Interface edits in a minibinder against Arabidopsis glutaredoxin-S16

The target was the chloroplastic bifunctional monothiol glutaredoxin-S16 of Arabidopsis thaliana.

Target sequence: ASAVKSLTETELLPITEADSIPSASGVYAVYDKSDELQFVGISRNIAASVSAHLKSVPELCGSVKVGIVEEPDKAVLTQAWKLWIEEHIKVTGKVPPGNKSGNNTFVKQTPRKKSDIRLTPGRHVELTVPLEELIDRLVKESKVVAFIKGSRSAPQCGFSQRVVGILESQGVDYETVDVLDDEYNHGLRETLKNYSNWPTFPQIFVKGELVGGCDILTSMYENGELANILN

Starting binder sequence: SMDAALDYAMDVFETGEYDEEVREALLARLSPNDRRAIREFERSVREHPDKPREDFLLNRVLIILFLLFTQ

Computed backbone of the complex, before any changes:
């Protein structure tokens, strides 16, 4: 099968029109406005990836080279990606700046919309175990669990909003449960108060143990202790 | 080998599954920060197959693994 063309053989396309960049799967190389190669990547939708780069780092996005792989075979994609980087190294002695260790400019993560946990399948499905056991299982099987008012993306009280903000700042994997979700978490507020022996929300559990609410988490954050307990 | 490392990344990206022996051998050789990036990538693909965020995580992992074998 035909391999993707080399960087030298590939046409440089200006990023002035969204329609000029295909929505196909393949490899791509981003050049800045001085025609210096900045990044080589793989994408399932090259147009979407380039558009995201243009929004985040427009000063580094002048033109692009694309190598389409219509039937995306992992070996074809990785070989093309590797060969483009190696070709650049052969000419310049170094990887593109965006591919250097520690440079996340072109791989910056936007906040991921992680779903809130639903403790039950819904109000009309009979539970086979008590709600207390579902709570216990969740807090013991997850490193960090925050029981909050509202969803992760839309907390409904300032204390819950602060807790989510603190946890996001730590970069840790954490779960959230909306105690106001009457369909999937019916009875959770009262059950959790008894389970934890803690009367207010939010409630944060780490490694199966209640740490406290918003004030305690904030204090740990401000004094530097929070990173230690989250590890 | 580098090819096995890159295949691991693509297996995770395409299916969410991977060779456990290859994964553990790679993690043993990586820095704590790079291990975290690998684990984040694995979870993200499993939980959220949304593009282009997962594509960016793949690209981060690919260069980590490429540099592991070219130093």
């Amino acid at each position: 099968a035909s391999a993707v063309k080399s960087l030298t053989e590939t046409e440089l396309l200006p990023i002035t029109e969204a329609d000029s960049i295909p929505s196909a799967s393949g490899v791509y190389a981003v050049y800045d406005k001085s025609d210096e190669l900045q990044f080589v990547g793989i994408s399932r939708n090259i147009a979407a990836s380039v558009s995201a780069h243009l929004k985040s780092v427009p000063e580094l996005c002048g033109s692009v080279k694309v190598g389409i792989v219509e039937e995306p075979d992992k070996a074809v994609l990785t070989q093309a990606w590797k060969l483009w980087i190696e070709e650049h190294i052969k000419v310049t002695g170094k990887v593109p700046p965006g591919n250097k260790s520690g440079n996340n400019t072109f791989v910056k993560q936007t906040p991921r919309k992680k779903s809130d946990i639903r403790l039950t399948p819904g109000r009309h499905v009979e539970l086979t175990v008590p709600l207390e056991e579902l709570i216990d299982r969740l807090v013991k099987e997850s490193k960090v669990v925050a029981f909050i008012k509202g969803s992760r993306s839309a907390p409904q009280c300032g204390f819950s909003q602060r807790v989510v903000g603190i946890l996001e700042s730590q970069g840790v994997d954490y779960e959230t449960v909306d105690v106001l979700d009457d369909e999937y978490n019916h009875g959770l507020r009262e059950t959790l108060k008894n389970y934890s022996n803690w009367p207010t929300f939010p409630q944060i559990f780490v490694k199966g143990e209640l740490v406290g609410g918003c004030d305690i988490l904030t204090s740990m954050y401000e004094n530097g202790e929070l990173a230690n307990i989250l590890n | 080998s580098m090819d096995a490392a890159l295949d691991y990344a693509m297996d995770v990206f395409e299916t969410g599954e991977y060779d456990e022996e290859v994964r553990e051998a790679l993690l043993a050789r990586l820095s704590p920060n790079d291990r975290r990036a690998i684990r984040e990538f694995e979870r993200s693909v499993r939980e959220h197959p949304d593009k282009p965020r997962e594509d960016f995580l793949l690209n981060r992992v690919l260069i980590i693994l490429f540099l592991l074998f070219t130093q």

All structures and binding outcomes described here were computed, and none was measured.

1. Phe56→Gly + Phe66→Lys ranked far below the starting design, which remained the incumbent. In the binder's fourth helix, Phe56 had rested against target Ser49, Ala52, His53 and Val107, and Phe66 against a patch including Trp81, Ile85 and Ile89. The candidate could not be placed reliably on the target. Losing both aromatic rings was a likely cause, though their shares could not be separated.

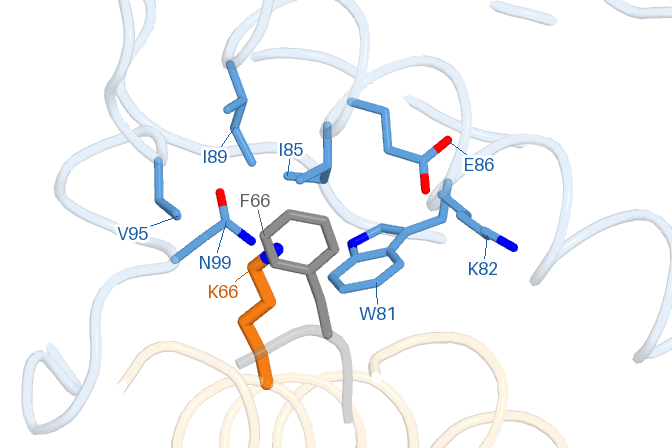
Binder Phe66→Lys, with the old side chain in gray, the new one in orange, and target residues including Trp81, Ile85 and Ile89 in blue. In every panel, a dashed line is a polar contact in that particular model; the text counts only contacts that most of the models share.

2. Leu26→Ile + Arg53→Asn improved predicted binding and became the incumbent. Binder position 26, in the second helix, made no consistent target contact with either residue. In the fourth helix, Asn53 kept arginine's contact with target Gln109 and its hydrogen bond to the Thr110 backbone, but no longer put a positive charge beside Arg112. Relief of that repulsion may have helped.

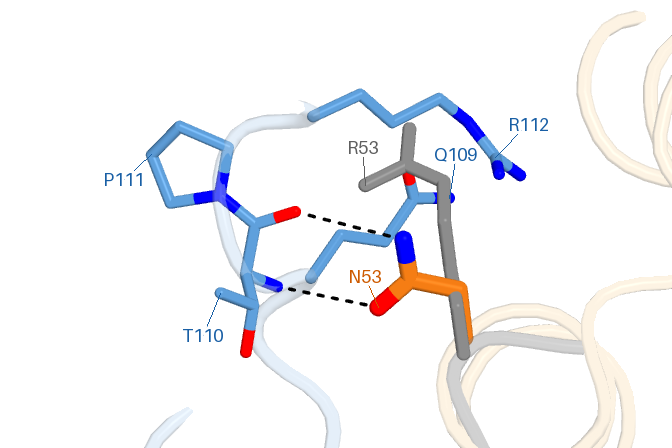
Binder Arg53→Asn beside target Gln109, Thr110 and Arg112.

3. Leu58→Ile + Ile63→Asn had a negative predicted effect and was dropped. In the fourth helix, Ile58 made fuller contact with target Ile42, and Asn63 formed hydrogen bonds to target Asn99 and the Gly98 backbone. However, binder Asn53 lost its contacts with target Gln109 and Thr110. New hydrogen bonds need not pay off, because polar groups give up water to make them.

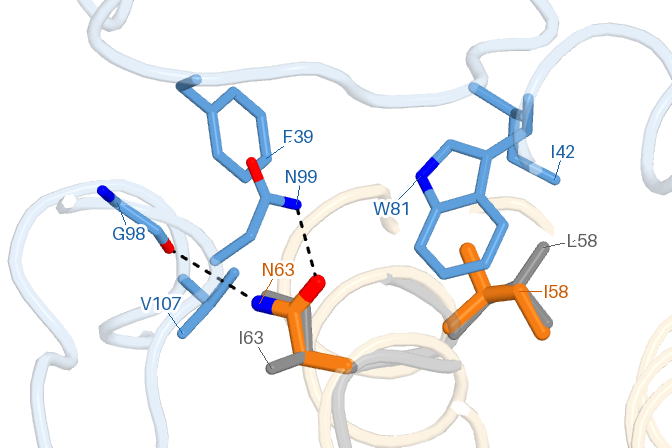
Binder Leu58→Ile + Ile63→Asn near target Ile42, Gly98 and Asn99, with the old binder overlaid on the new pose.

4. Glu14→Gln scored above the incumbent and replaced it. This first-helix residue exchanged a salt bridge with target Arg44 for a hydrogen bond to the Pro72 backbone. Elsewhere, the binder's Lys51 backbone bonded to target Arg44, and Leu58 settled against target Ile42. Glutamine can donate a hydrogen bond where charged glutamate cannot, which plausibly favored this arrangement.

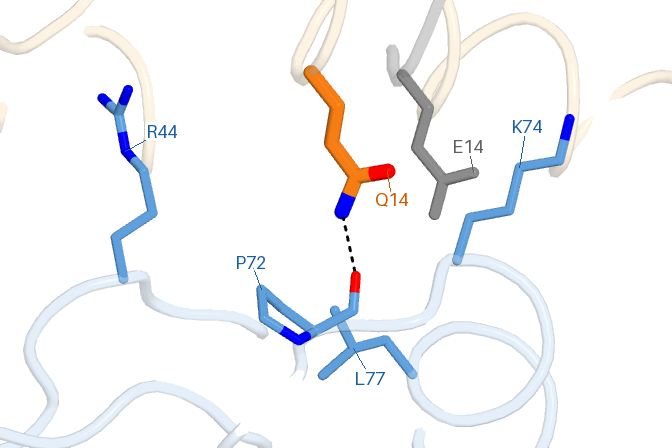
Binder Glu14→Gln among target Arg44, Pro72, Lys74 and Leu77.

5. With Asn53→Thr + Asn59→Ile, predicted binding was greatly reduced, and the incumbent stayed. Binder Asn59, in the fourth helix, had touched target Phe39 and Gly41 while hydrogen-bonding to the Ile42 backbone. Isoleucine occupied the site but could not make that bond, perhaps leaving a buried backbone group unpaired. Binder Thr53 also shifted from target Gln109 to Thr110, so either edit could have contributed.

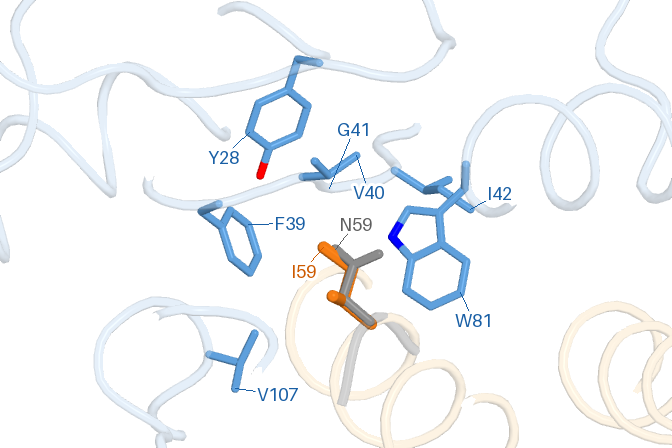
Binder Asn59→Ile with target Phe39, Gly41, Ile42 and Val107.

6. Asp55→Pro ranked far lower and was discarded. Binder Asp55 had formed hydrogen bonds to target Ser43 and the Arg44 backbone, along with a salt bridge to Arg44. Proline lost all of these and only grazed target Ser49. Lacking a backbone amide hydrogen, it may also have disturbed the fourth helix.

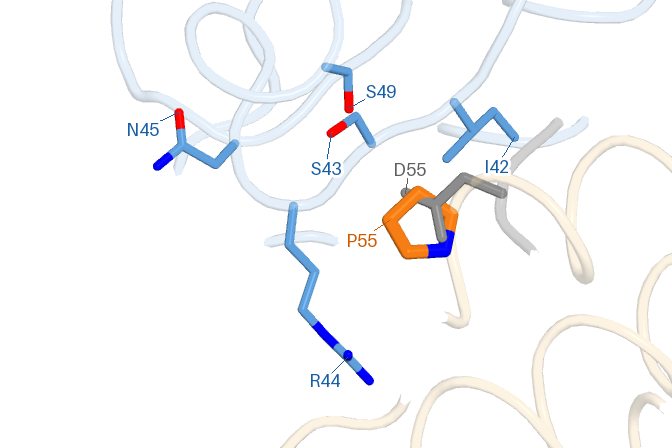
Binder Asp55→Pro near target Ser43, Arg44 and Ser49.

7. The predicted effect of Pro49→Tyr + Asn53→Gln was strongly negative, and neither edit was kept. The backbone of binder Pro49, in a loop, had bonded to target Arg44, while Asn53 had touched target Gln109. No dependable pose emerged. Proline's rigidity may have organized the loop, but the contacts could not establish a cause.

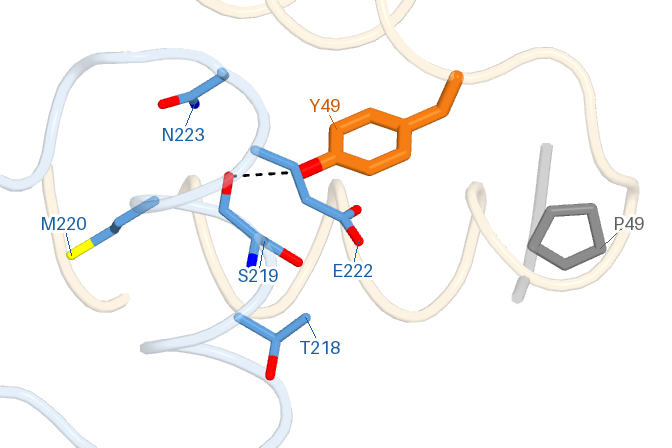
Binder Pro49→Tyr with target Thr218, Met220 and Glu222, the old binder superimposed on the new pose.

8. Tyr18→Ile + Phe66→Tyr scored below the incumbent and was set aside. The binder's loop residue Ile18 gained a backbone hydrogen bond to target Thr128. Tyr66 stayed against target Trp81 and Ile89 and bonded to Glu86, but lost contact with Lys82 and Ile85. Binder His48 and Pro49 also lost contacts with target Arg112 and Arg44, respectively, so the losses may have outweighed the new bonds.

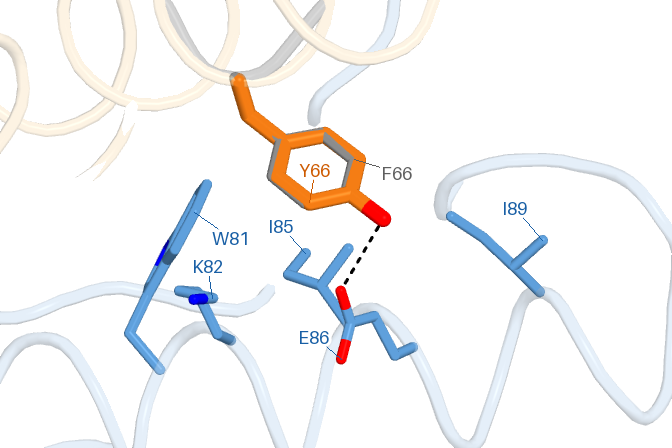
Binder Phe66→Tyr beside target Trp81, Glu86 and Ile89, with the old binder overlaid on the new pose.

9. His48→Gln + Leu62→Val sharply reduced predicted binding, leaving the incumbent in place. Binder His48 had reached from a loop to target Arg112 and Ser115, and Leu62 from the fourth helix to target Ile42 and Trp81. The candidate's placement was uncertain. Valine is shorter than leucine and less suited to helices, a possible explanation, although the histidine edit could also have mattered.

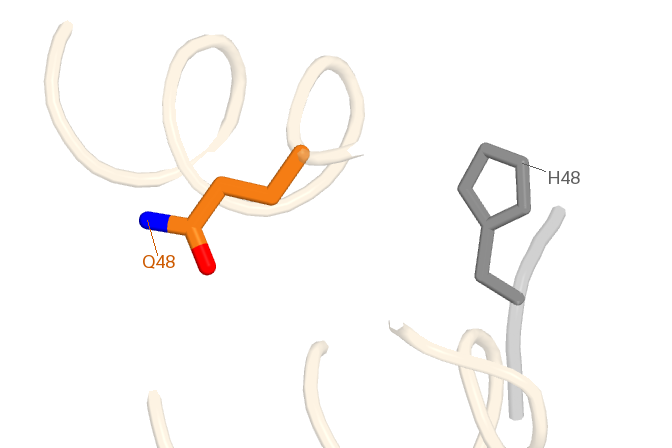
Binder His48→Gln, with the old binder overlaid on the new pose and no target residue near enough to draw.

10. Arg60→Ser scored far below the incumbent and was not kept. Binder Arg60, in the fourth helix, had lain against target Val107, and with serine no trustworthy pose was found. Arginine's long hydrocarbon stem can cover nonpolar surface and favors a helix, but this modest contact did not fully explain so large a drop.

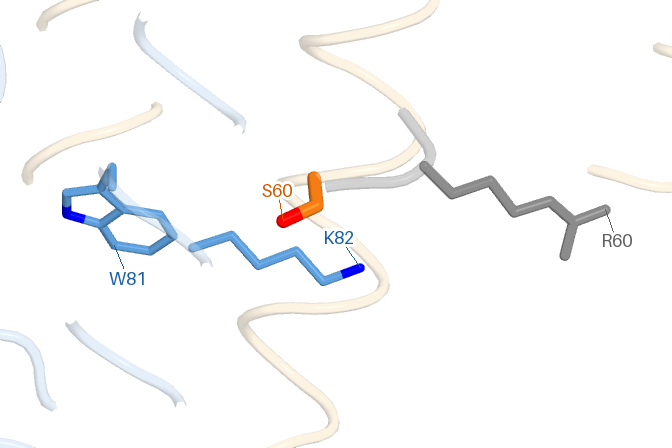
Binder Arg60→Ser with target Trp81 and Lys82, the old binder superimposed on the new pose.

11. Asn53→Gln + Asp55→Trp had a large negative predicted effect and was rejected. No reliable complex was predicted. Tryptophan put a bulky, uncharged ring where binder Asp55 had engaged target Ser43 and Arg44, so the result fitted the need for aspartate suggested by candidate 6. Binder Gln53 had also appeared in candidate 7, however, and could have shared the blame.

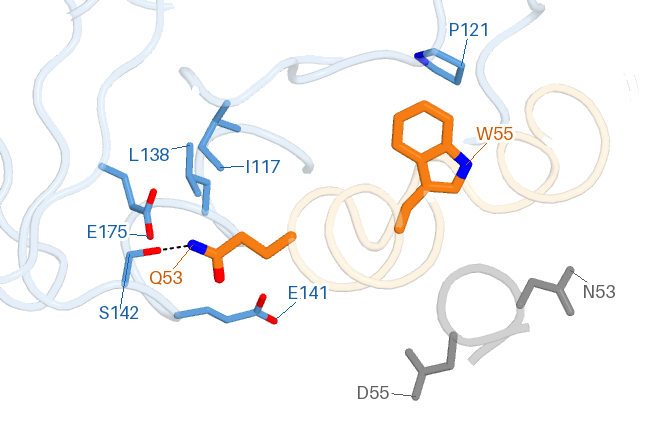
Binder Asn53→Gln + Asp55→Trp with target Ile117, Leu138 and Glu141, the old binder overlaid on the new pose.

12. Lys51→Asp + Leu67→Asp ranked higher, and both edits were carried forward. In the binder's loop, Asp51 kept the backbone hydrogen bond to target Arg44 and added a salt bridge to Arg112. Asp67, in the fourth helix, touched target Ser101 as leucine had. Reversing the charge near the target's arginines was the likelier source of the gain, though neither edit was tested alone.

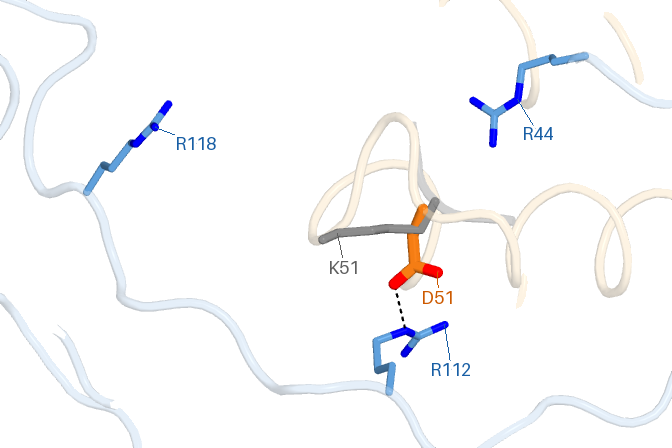
Binder Lys51→Asp among target Arg44, Arg112 and Arg118.

13. Asn53→Arg + Phe66→Tyr had a slightly positive predicted effect and became the incumbent. The binder's restored Arg53 lay along target Gln109 and Arg112, despite the like charge, and kept the bond to the Thr110 backbone. Tyr66 retained target Trp81 and Ile85 but lost Ile89 and Val95. These contacts did not clearly explain the gain, and candidates 2 and 8 suggested that context mattered at both positions.

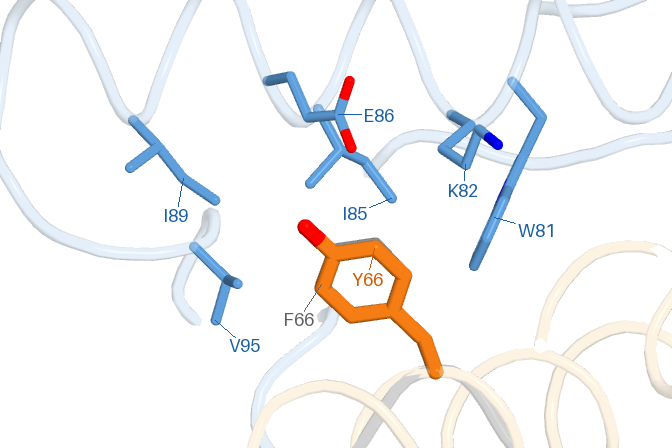
Binder Phe66→Tyr near target Trp81, Ile85 and Val95, with the old binder overlaid on the new pose.

14. Gln14→Glu + Glu54→Asn left predicted binding essentially unchanged, so the incumbent stayed. Binder Glu14 lost the bond to target Pro72, and Asn54, in the fourth helix, lost a salt bridge to target Arg112. New contacts, including binder Arg36 with target Lys207, may have compensated. Glutamine's earlier advantage was not evident in this pairing.

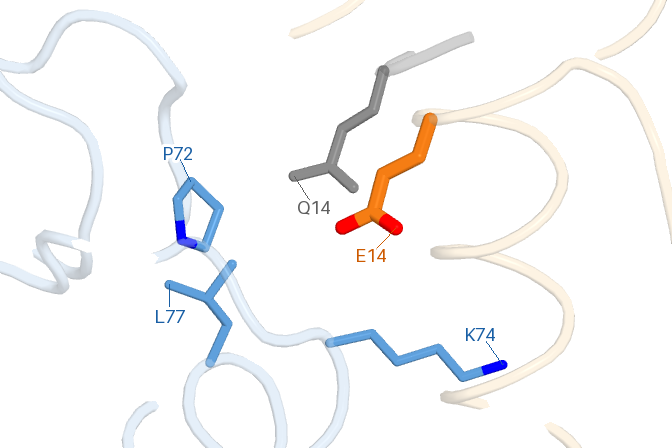
Binder Gln14→Glu beside target Pro72, Lys74 and Leu77.

15. Glu20→Gln + Ile63→Asp ranked about level with the incumbent and was not adopted. Binder position 20, in the second helix, had no persistent target contact before or after. Asp63 stayed against target Asn99 and added a hydrogen bond to it. The site could evidently accept a polar residue, so polarity alone was an unlikely explanation for candidate 3.

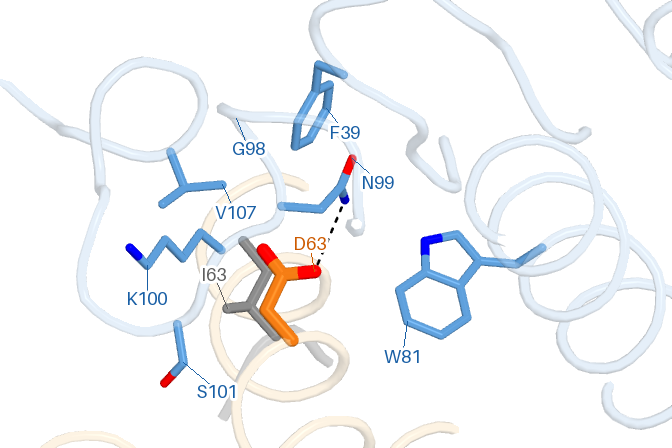
Binder Ile63→Asp with target Trp81, Gly98, Asn99 and Ser101.

16. For Leu6→Phe + Arg53→Val, the predicted effect was roughly neutral, and the incumbent was retained. Phe6, in the first helix, kept target Thr78 and reached Trp81. Val53 touched target Gln109, Thr110 and Arg112, shedding both the charge repulsion and the backbone hydrogen bond. Other first-helix contacts disappeared, so gains and losses may have cancelled.

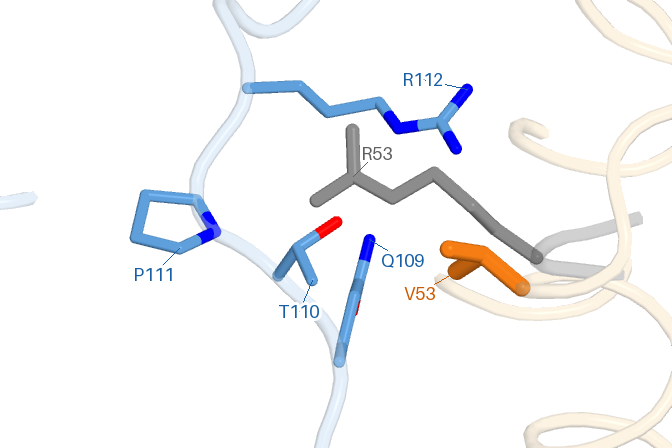
Binder Arg53→Val alongside target Gln109, Thr110 and Arg112.

17. Leu62→Met scored about the same as the incumbent and was not carried forward. The binder's methionine remained against target Trp81 but lost Ile42. A flexible, nonpolar side chain of about leucine's size appeared adequate here, without offering an advantage.

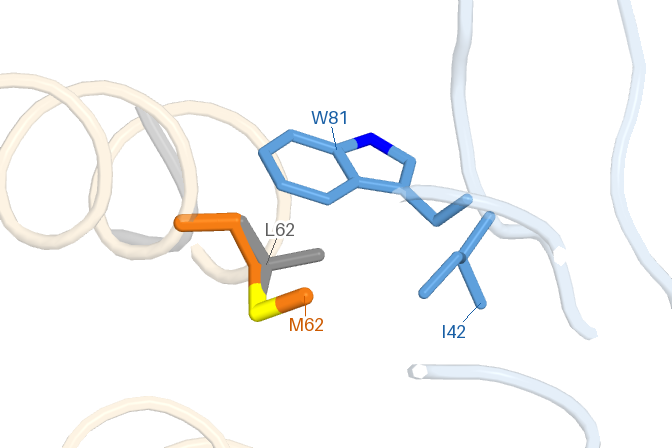
Binder Leu62→Met with target Ile42 and Trp81.

18. Gln14→Leu + Leu62→Met reduced predicted binding and was dropped. Binder Met62 contacted target Ile42, Thr78 and Trp81. Leu14 lost the hydrogen bond to target Pro72, although its backbone bonded to target Lys74. Since methionine alone had been neutral, the comparison pointed to Leu14, whose nonpolar side chain probably suited this site poorly.

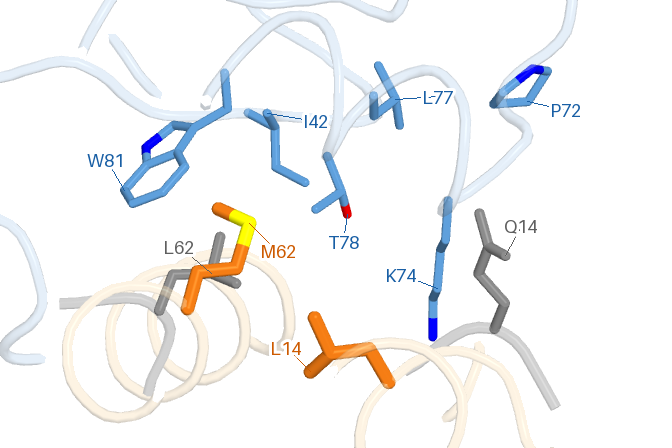
Binder Gln14→Leu + Leu62→Met among target Ile42, Pro72, Lys74 and Trp81.

Candidate 13 was the best overall and ranked far above the start. It carried Glu14→Gln + Leu26→Ile + Lys51→Asp + Phe66→Tyr + Leu67→Asp, with binder position 53 back at arginine, and its interface was predicted with confidence.

Final binder sequence: SMDAALDYAMDVFQTGEYDEEVREAILARLSPNDRRAIREFERSVREHPDDPREDFLLNRVLIILYDLFTQ

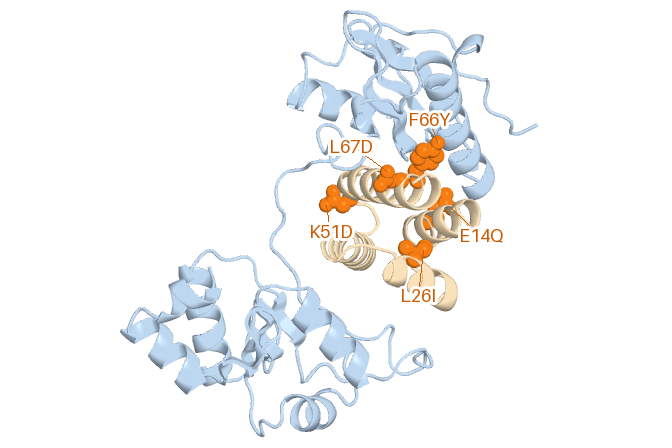
The final complex, with the target in pale blue, the binder in pale orange, and side chains that differ from the start as orange spheres.

The predictions favored an interface carried by the binder's fourth helix. Its polar anchors were Asp55, a small acid facing target Ser43 and Arg44, and probably Asn59, an amide bonded to the target's Ile42 backbone. Around them, the favored designs kept an aromatic ring at 56 against target His53 and Val107, the long Arg60 over target Val107, leucine or methionine at 62 against target Trp81, and phenylalanine or tyrosine at 66 against target Trp81 and Ile85.

Outside that helix, the predictions favored a polar residue at binder position 14, preferably glutamine, and apparently an acid at 51 facing target Arg112. Binder Asp3 and Asp11 paired with target Lys82 and Lys74, respectively, but were never varied. Binder positions 53, 63 and 67 accepted quite different side chains in some combinations.

The clearest edits to avoid, by these predictions, were Asp55→Pro and Arg60→Ser, followed by Gln14→Leu. Paired edits also cautioned against removing the rings at binder positions 56 and 66, making 59 nonpolar, shortening 62, placing glutamine at 53, or replacing His48 or Pro49. Extra hydrogen bonds did not reliably improve predicted binding when established contacts were lost in exchange.